# Supplementary Note: Computed Mutations in a Nanobody Against ApaG

The nanobody covers a face of the bacterial Co2+/Mg2+ efflux protein ApaG where β-strand residues meet neighbouring loops. This patch is mixed: hydrophobic side chains lie close to an arginine, a histidine, serines and a glycine-containing loop. All structures were computed, and each effect was inferred by comparing a structure prediction model's interface scores; nothing was measured.

Target sequence: MVRIQVFPEYIPEQSSPEVSRFSFTYRVIITNLGMAKVKLLSRHWLIINAEGDQERVDGPGVVGYTPELEAGESFEYSSHCPINTNWGTMEGSYTMMREDGSKFEANIERFYLVSDEVLA

Starting nanobody sequence: QVQLVESGGGLVQPGGSLRLSCAASGFTFSSYNMGWFRQDPGKEREFVAALDWSGGLSAYADSVKGRFTISRDNAKNTLYLQMNNPKPEDTAVYYCARDKPGLFEFAVSDIDYWGQGTQVTVSS

This is the structural model for those sequences.
Amino acid sequence: MVRIQVFPEYIPEQSSPEVSRFSFTYRVIITNLGMAKVKLLSRHWLIINAEGDQERVDGPGVVGYTPELEAGESFEYSSHCPINTNWGTMEGSYTMMREDGSKFEANIERFYLVSDEVLA
Amino acid sequence: QVQLVESGGGLVQPGGSLRLSCAASGFTFSSYNMGWFRQDPGKEREFVAALDWSGGLSAYADSVKGRFTISRDNAKNTLYLQMNNPKPEDTAVYYCARDKPGLFEFAVSDIDYWGQGTQVTVSS
Repeated sequence: MVRIQVFPEYIPEQSSPEVSRFSFTYRVIITNLGMAKVKLLSRHWLIINAEGDQERVDGPGVVGYTPELEAGESFEYSSHCPINTNWGTMEGSYTMMREDGSKFEANIERFYLVSDEVLA
Repeated sequence: QVQLVESGGGLVQPGGSLRLSCAASGFTFSSYNMGWFRQDPGKEREFVAALDWSGGLSAYADSVKGRFTISRDNAKNTLYLQMNNPKPEDTAVYYCARDKPGLFEFAVSDIDYWGQGTQVTVSS
């Protein structure tokens, strides 16, 4: 049982709307709500811009980490996501491993990347 | 034609300091997230530190937090690693690494170019 919370934020100082560059950070908090230790092995992202263009990003770890989480433990990291439209979405999963070597996917529900242009 | 050339390695005493440099050429340095990895013989490359293209977002391995500082000078196309209070376990070959375009990610598989490496030896 792994809970994933994501807190996206538009970063105007790292964006250049005039050339269709919109930068967002996202802070992720991963909490092991189970009773046994788990290890994050890989990340799997689907990024969709406002035009419906899709990008997939898969790879081991998160920002150089493959954290092991004891029962009740949390791990936090931040990353960024540039997109070429003034809004888009991210969703995906982390592949987690239990102590016995079995694997499961911790789902990351879709969240929205929304620039100041859209909110104005 | 992308080149990453590390320098500044050598022998250092525990508790001392050392600064590594990575001179970049053949690409628009200011558009790329950059980082440092290290490797002991017979082991896999290990993440050390990363810095985004603007210098505003950084990440460090737990083993080096508070002791090492990553920085960049986009005008000089140079990435730095300031190594303060090094320990014998920091002995390794240190590699400059360019992250592929996109997210701020630093698995070995996310790296599209590596430098040649520079040896750092911390006396025991």

Residues are numbered sequentially along each chain shown, not by an antibody scheme. In the starting model, CDR3 supplied most of the contacts. Binder Leu103 lay against target Trp45, Ile47, Val57 and Cys81, while binder Phe104 sat over target Val63, Ser79 and His80. Binder Glu105 and Asp110 both formed salt bridges with target Arg43. CDR2 reached target Gln14, Ser78, Ser79 and His80, and CDR1 contributed a hydrogen bond from Asn33 to His80. This starting design was the first reference.

## 1. F104T and S109I

Design 1 carried two CDR3 mutations, F104T and S109I. Its predicted affinity stood far below that of the reference, which was retained. Binder Phe104 had packed on target Val63, Ser79 and His80, and its backbone had hydrogen-bonded to Ser79; Ser109 had only grazed Pro60. The variant's placement was too uncertain to read new contacts. Threonine's smaller, non-aromatic side chain may have filled the Phe104 site poorly, but the two effects were not separated.

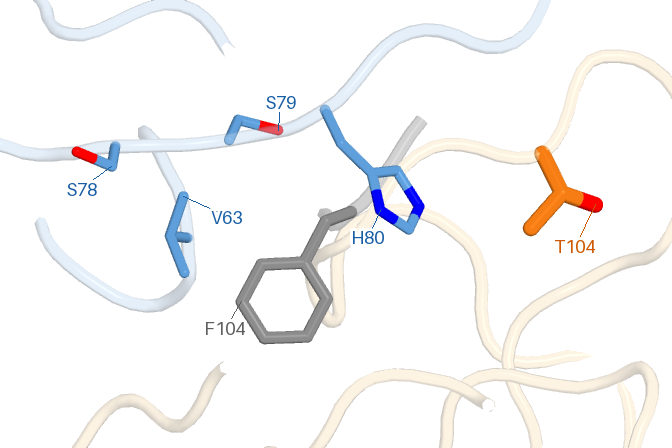
Close-up of F104T laid onto the earlier design's pose, with the old side chain gray, the new one orange and target Val63, Ser78, Ser79 and His80 blue. Throughout, dashed lines are the polar contacts of just the one model drawn; some don't hold up in repeat predictions, and the text doesn't count them.

## 2. F104D and E105A

Design 2 combined F104D with E105A in CDR3. The interaction made by this variant was predicted to lose a great deal of strength against the reference, which stayed in place. Besides the Phe104 contacts, the reference had a salt bridge from binder Glu105 to target Arg43 and a hydrogen bond from the Glu105 side chain to the backbone of Val63. No reliable variant pose emerged. The pair exchanged an aromatic group for a charged one and removed another charge, either of which could have been costly.

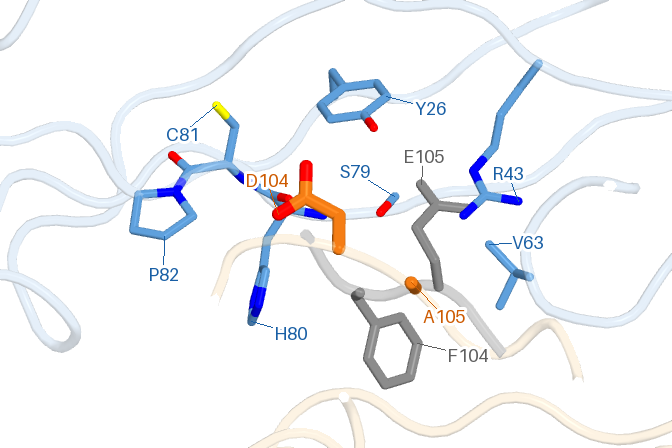
Close-up of F104D and E105A laid onto the earlier design's pose, with target Tyr26, Arg43, Val63, Ser79, His80, Cys81 and Pro82.

## 3. K100R and L103F

Design 3 introduced K100R and L103F in CDR3. Next to the reference, the variant was predicted to bind the target far better, and both mutations were carried forward. Binder Lys100 had made no steady contact, whereas Arg100 formed a salt bridge with target Glu55. Phe103 packed on target Ile47, Val57 and Pro82, giving up Leu103's contacts with Trp45 and Cys81. Hydrogen bonds from Asn33 to His80 and from Ser54 to Gln14 disappeared. The new charge pair and the larger aromatic surface plausibly outweighed those losses, though their shares remain unknown.

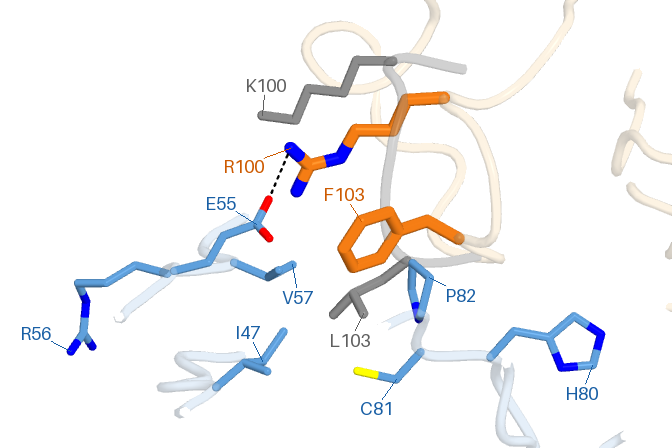
Close-up of L103F and K100R, with target Ile47, Glu55, Arg56, Val57, His80, Cys81 and Pro82.

## 4. E105H

Design 4 carried the single CDR3 mutation E105H. It was predicted to render the binder far less sticky toward the target, so the reference was unchanged. In that reference, binder Glu105 made a salt bridge with target Arg43, hydrogen-bonded to Tyr26 and Ser79, and packed on Arg43 and Val57. The histidine variant had no dependable pose. Loss of the negative charge facing Arg43 is one possible contributor.

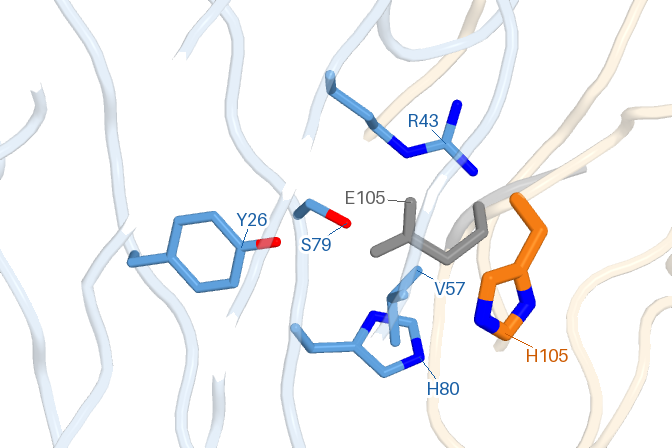
Close-up of E105H, with target Tyr26, Arg43, Val57, Ser79 and His80.

## 5. S31D

Mutation set S31D, in CDR1; predicted standing against the reference: above it. Design 5 therefore became the new reference, adding Asp31 to Arg100 and Phe103. Binder Ser31 had made only marginal contact with target Gln14, while Asp31 formed a salt bridge with target Arg21. Pairing opposite charges at the interface edge probably accounts for the gain. Binder Ala107 also came to pack on target Pro60.

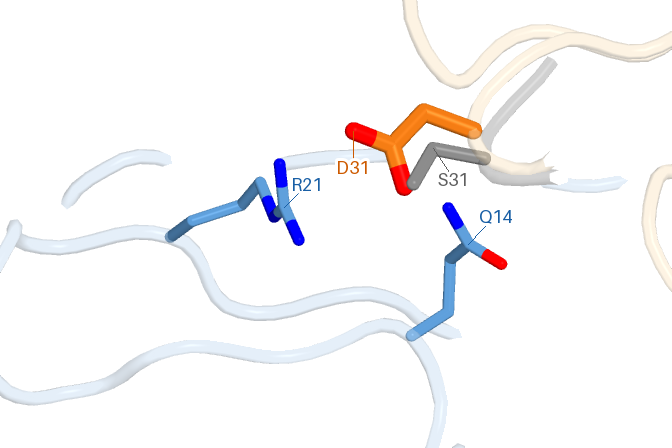
Close-up of S31D, with target Gln14 and Arg21.

## 6. E105H and S109T

Design 6 paired E105H with S109T in CDR3. Predicted affinity stood far below that of the reference, which was kept. Here the pose was readable: binder His105 still packed on target Arg43 and Val57, hydrogen-bonded to Arg43 and kept its backbone pairing with Val63. It lost the salt bridge and the hydrogen bonds to Tyr26 and Ser79. Residue 109 had no steady contact before or after. The weaker polar network at residue 105 may have contributed, but the pair was not resolved here.

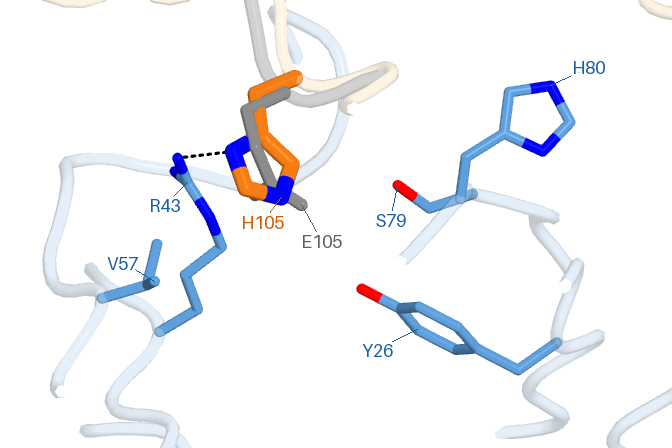
Close-up of E105H, with target Tyr26, Arg43, Val57, Ser79 and His80.

## 7. E105H

Design 7 tested E105H alone in the reference containing Asp31. The interaction was predicted to lose much of its strength, and the reference stood. As in design 4, the glutamate's links to target Arg43, Tyr26 and Ser79 were replaced by a pose too uncertain to interpret. The added CDR1 charge pair evidently did not compensate for the change in the model.

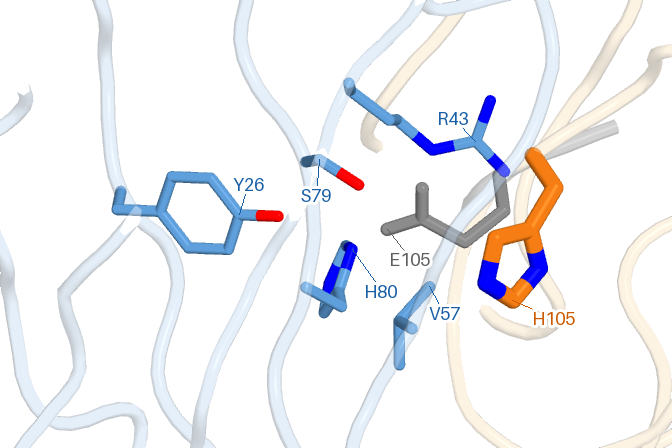
Close-up of E105H, with target Tyr26, Arg43, Val57, Ser79 and His80.

## 8. E105H and A107G

Design 8 joined E105H to A107G. Next to the reference, this variant was predicted to bind the target about equally well; neither mutation was carried forward. Binder His105 retained the hydrogen bond to target Tyr26, packing on Arg43 and Val57, and backbone pairing with Val63, but not the salt bridge. Gly107 made only slight contact with Arg43 and Pro60. The contacts do not fully explain why histidine was tolerated here; glycine's flexibility may have helped the loop adjust.

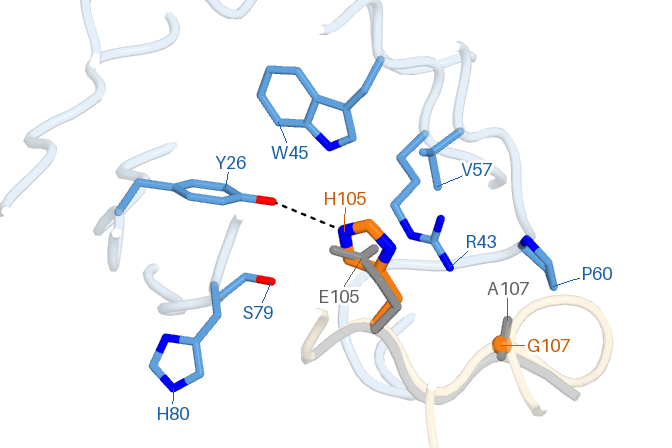
Close-up of E105H and A107G, with target Tyr26, Arg43, Trp45, Val57, Pro60, Ser79 and His80.

## 9. S54G and E105H

Design 9 combined S54G in CDR2 with E105H in CDR3. The model rendered the binder far less sticky toward the target, and the reference was retained. Binder Ser54 had no steady contact to lose, whereas Glu105 held its full set around target Arg43. No clear variant pose was obtained. Since E105H alone had fared similarly, the result says little about S54G.

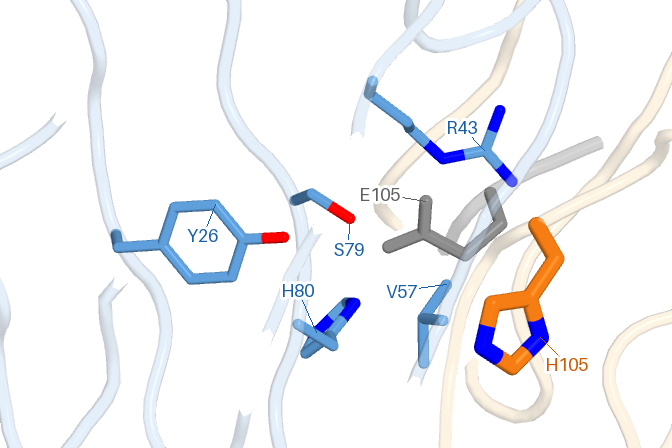
Close-up of E105H, with target Tyr26, Arg43, Val57, Ser79 and His80.

## 10. R100W and F106L

Mutation set R100W and F106L, in CDR3; predicted standing against the reference: far below it. The reference did not change. Binder Arg100 had formed the salt bridge with target Glu55, and Phe106 had touched Gly64 only lightly. The variant's interface could not be placed with confidence. Tryptophan cannot supply the positive charge opposite Glu55, a likely handicap, though the contribution of F106L is unknown.

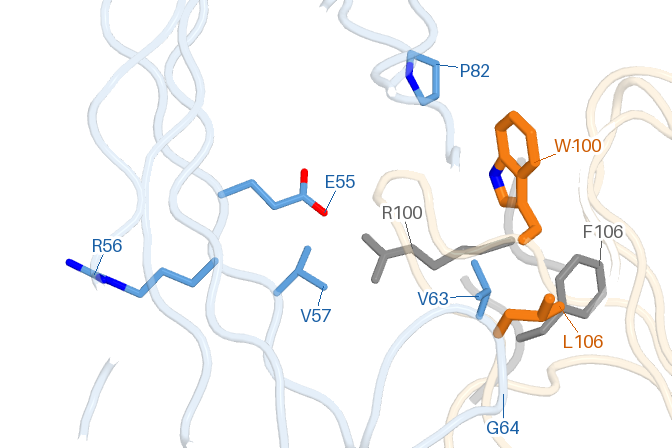
Close-up of R100W and F106L, with target Glu55, Arg56, Val57, Val63, Gly64 and Pro82.

## 11. S109T

Design 11 carried S109T alone. Its predicted affinity stood below that of the reference, which was kept. Binder Ser109 had made no steady contact, and Thr109 only brushed target Pro60. These contacts do not explain the loss.

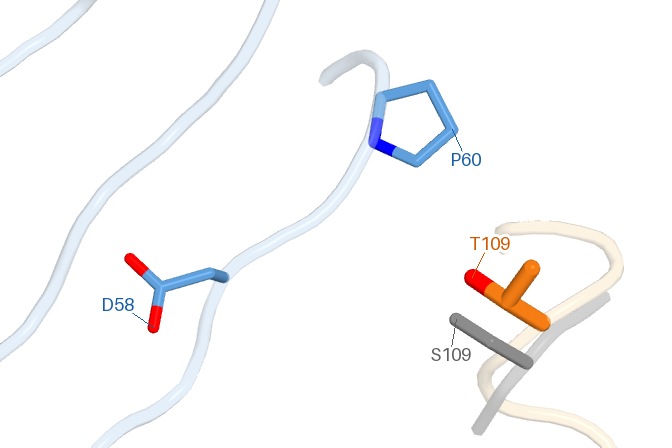
Close-up of S109T, with target Asp58 and Pro60.

## 12. A107G and S109T

Design 12 placed A107G beside S109T. The interaction was predicted to keep roughly the strength of the reference, which remained unchanged. Binder Ala107's packing on target Pro60 gave way to faint contact with Arg43 and Pro60, while Thr109 lightly touched Asp58, Gly59 and Pro60. Arg100 gained packing on Val57, and Phe103 on Cys81. The smaller glycine may have made room for threonine, which had fared worse alone.

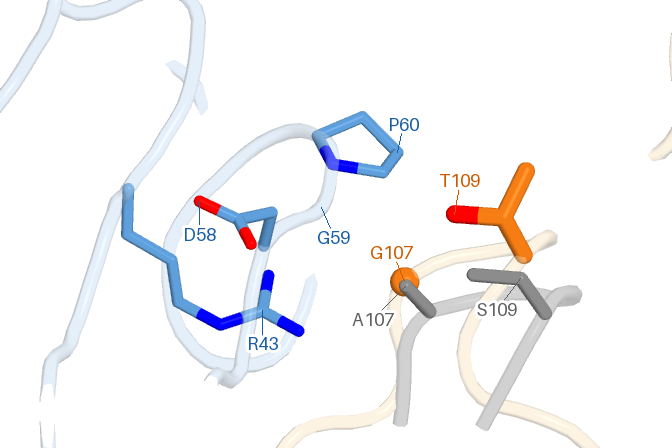
Close-up of A107G and S109T, with target Arg43, Asp58, Gly59 and Pro60.

## 13. S58T and E105H

Design 13 paired S58T in CDR2 with E105H. Next to the reference, it was predicted to bind the target far worse, and the reference held. Binder Ser58 had no steady contact, while Glu105 had its salt bridge and hydrogen bonds. The new pose was unreliable. E105H alone had given a similar result, so S58T cannot be judged.

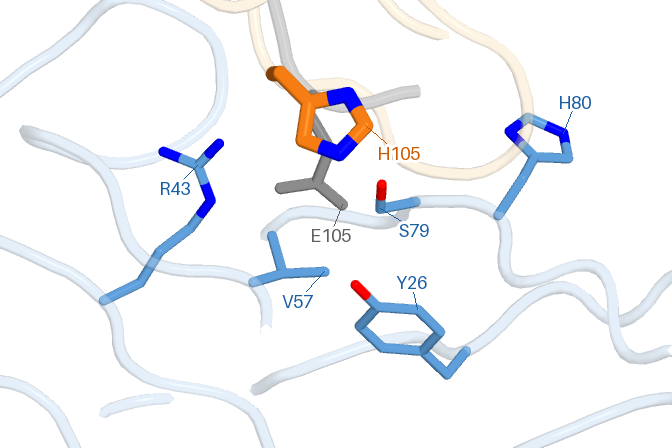
Close-up of E105H, with target Tyr26, Arg43, Val57, Ser79 and His80.

## 14. E105Q and F106S

Design 14 carried E105Q and F106S in CDR3. The binder was predicted to become far less sticky toward the target, leaving the reference in place. Glutamine resembles glutamate in size but lacks its charge, so it could not preserve the salt bridge with target Arg43. That may have mattered, but F106S also removed an aromatic ring beside Gly64, and no confident interface was available to separate the effects.

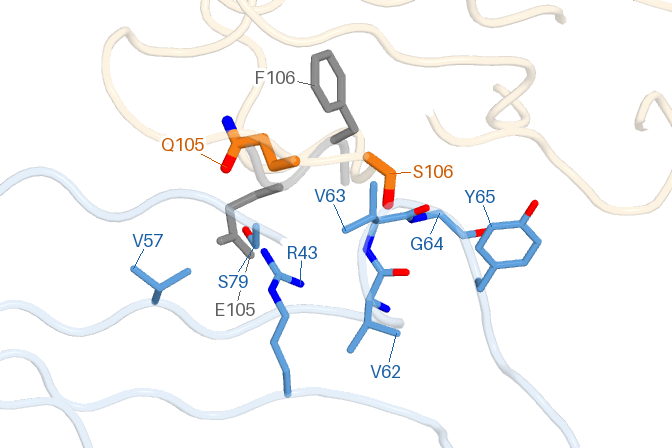
Close-up of E105Q and F106S laid onto the earlier design's pose, with target Arg43, Val57, Val62, Val63, Gly64, Tyr65 and Ser79.

## 15. F103L and F106T

Mutation set F103L and F106T, in CDR3; predicted standing against the reference: far below it. The reference was retained. Binder Phe103 had packed on target Ile47, Val57 and Pro82, and Phe106 had lightly met Gly64. The variant's arrangement was too uncertain to describe. Losing two aromatic side chains may have weakened the loop's hydrophobic contacts, but neither loss was isolated.

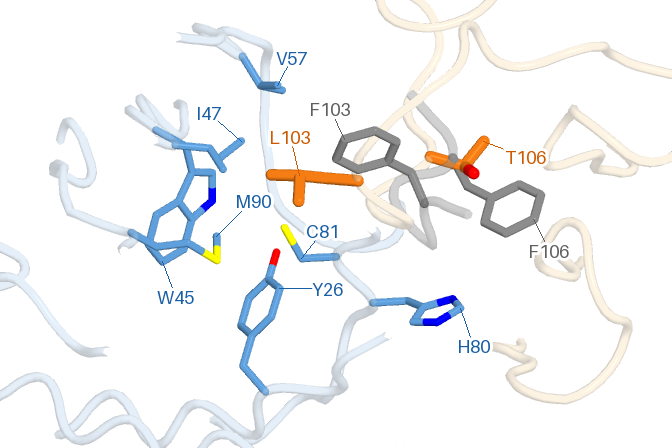
Close-up of F103L and F106T, with target Tyr26, Trp45, Ile47, Val57, His80, Cys81 and Met90.

## 16. A107G

Design 16 tested A107G alone. Predicted affinity stood about level with that of the reference, and the mutation was not adopted. Binder Ala107's packing on target Pro60 vanished, while Asp52 gained packing on His80. The small methyl contact with Pro60 therefore seems to have contributed little.

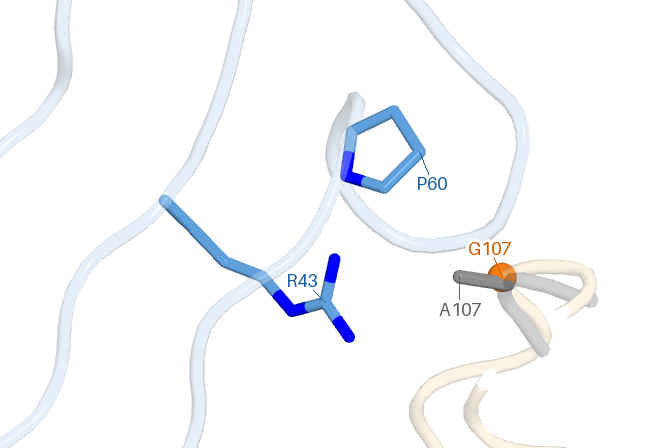
Close-up of A107G, with target Arg43 and Pro60.

## Final design

The overall best was design 5, which carried S31D, K100R and L103F and was predicted to bind far more strongly than the starting design.

Final nanobody sequence: QVQLVESGGGLVQPGGSLRLSCAASGFTFSDYNMGWFRQDPGKEREFVAALDWSGGLSAYADSVKGRFTISRDNAKNTLYLQMNNPKPEDTAVYYCARDRPGFFEFAVSDIDYWGQGTQVTVSS

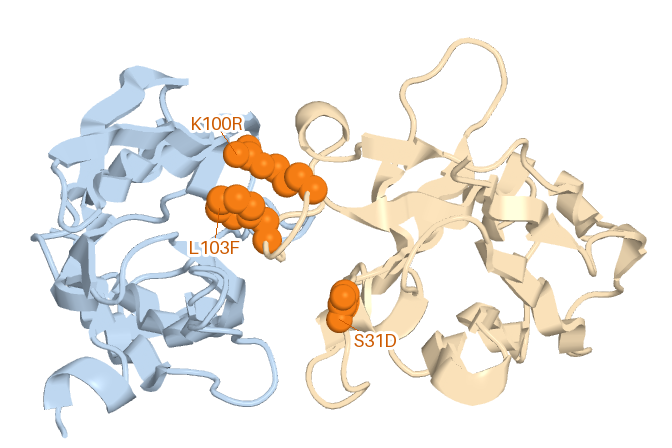
The whole final complex, with the target pale blue, the binder pale orange and the side chains that differ from the start shown as orange spheres.

## What this target wants from a binder

The predictions favor a CDR3 that combines aromatic packing with well-placed charge. At position 103, phenylalanine suits the hydrophobic patch of target Ile47, Val57 and Pro82; at 104, phenylalanine covers Val63, Ser79 and His80. Neither preference was isolated, because every mutation at these positions came with another.

Charge should complement the target's own. A negative residue at 31 is the clearest case, since S31D improved the prediction alone by facing target Arg21. Arginine at 100 suits Glu55, though it arrived together with Phe103. Glutamate at 105 engages Arg43, Tyr26 and Ser79. Histidine there fared far worse alone, yet held level beside Gly107, so the salt bridge is favored but not strictly required. Asp110 also pairs with Arg43, but was never varied.

Position 107 accepts alanine or glycine about equally. Serine is the safer choice at 109, where threonine lost ground alone but not beside Gly107. Replacing Phe106 is best avoided until tested singly: every attempt coincided with a large predicted loss and a second mutation. More broadly, the predictions advise against removing charges that face Arg43 or Glu55, or trimming the aromatic residues at 103 and 104, without a compensating change.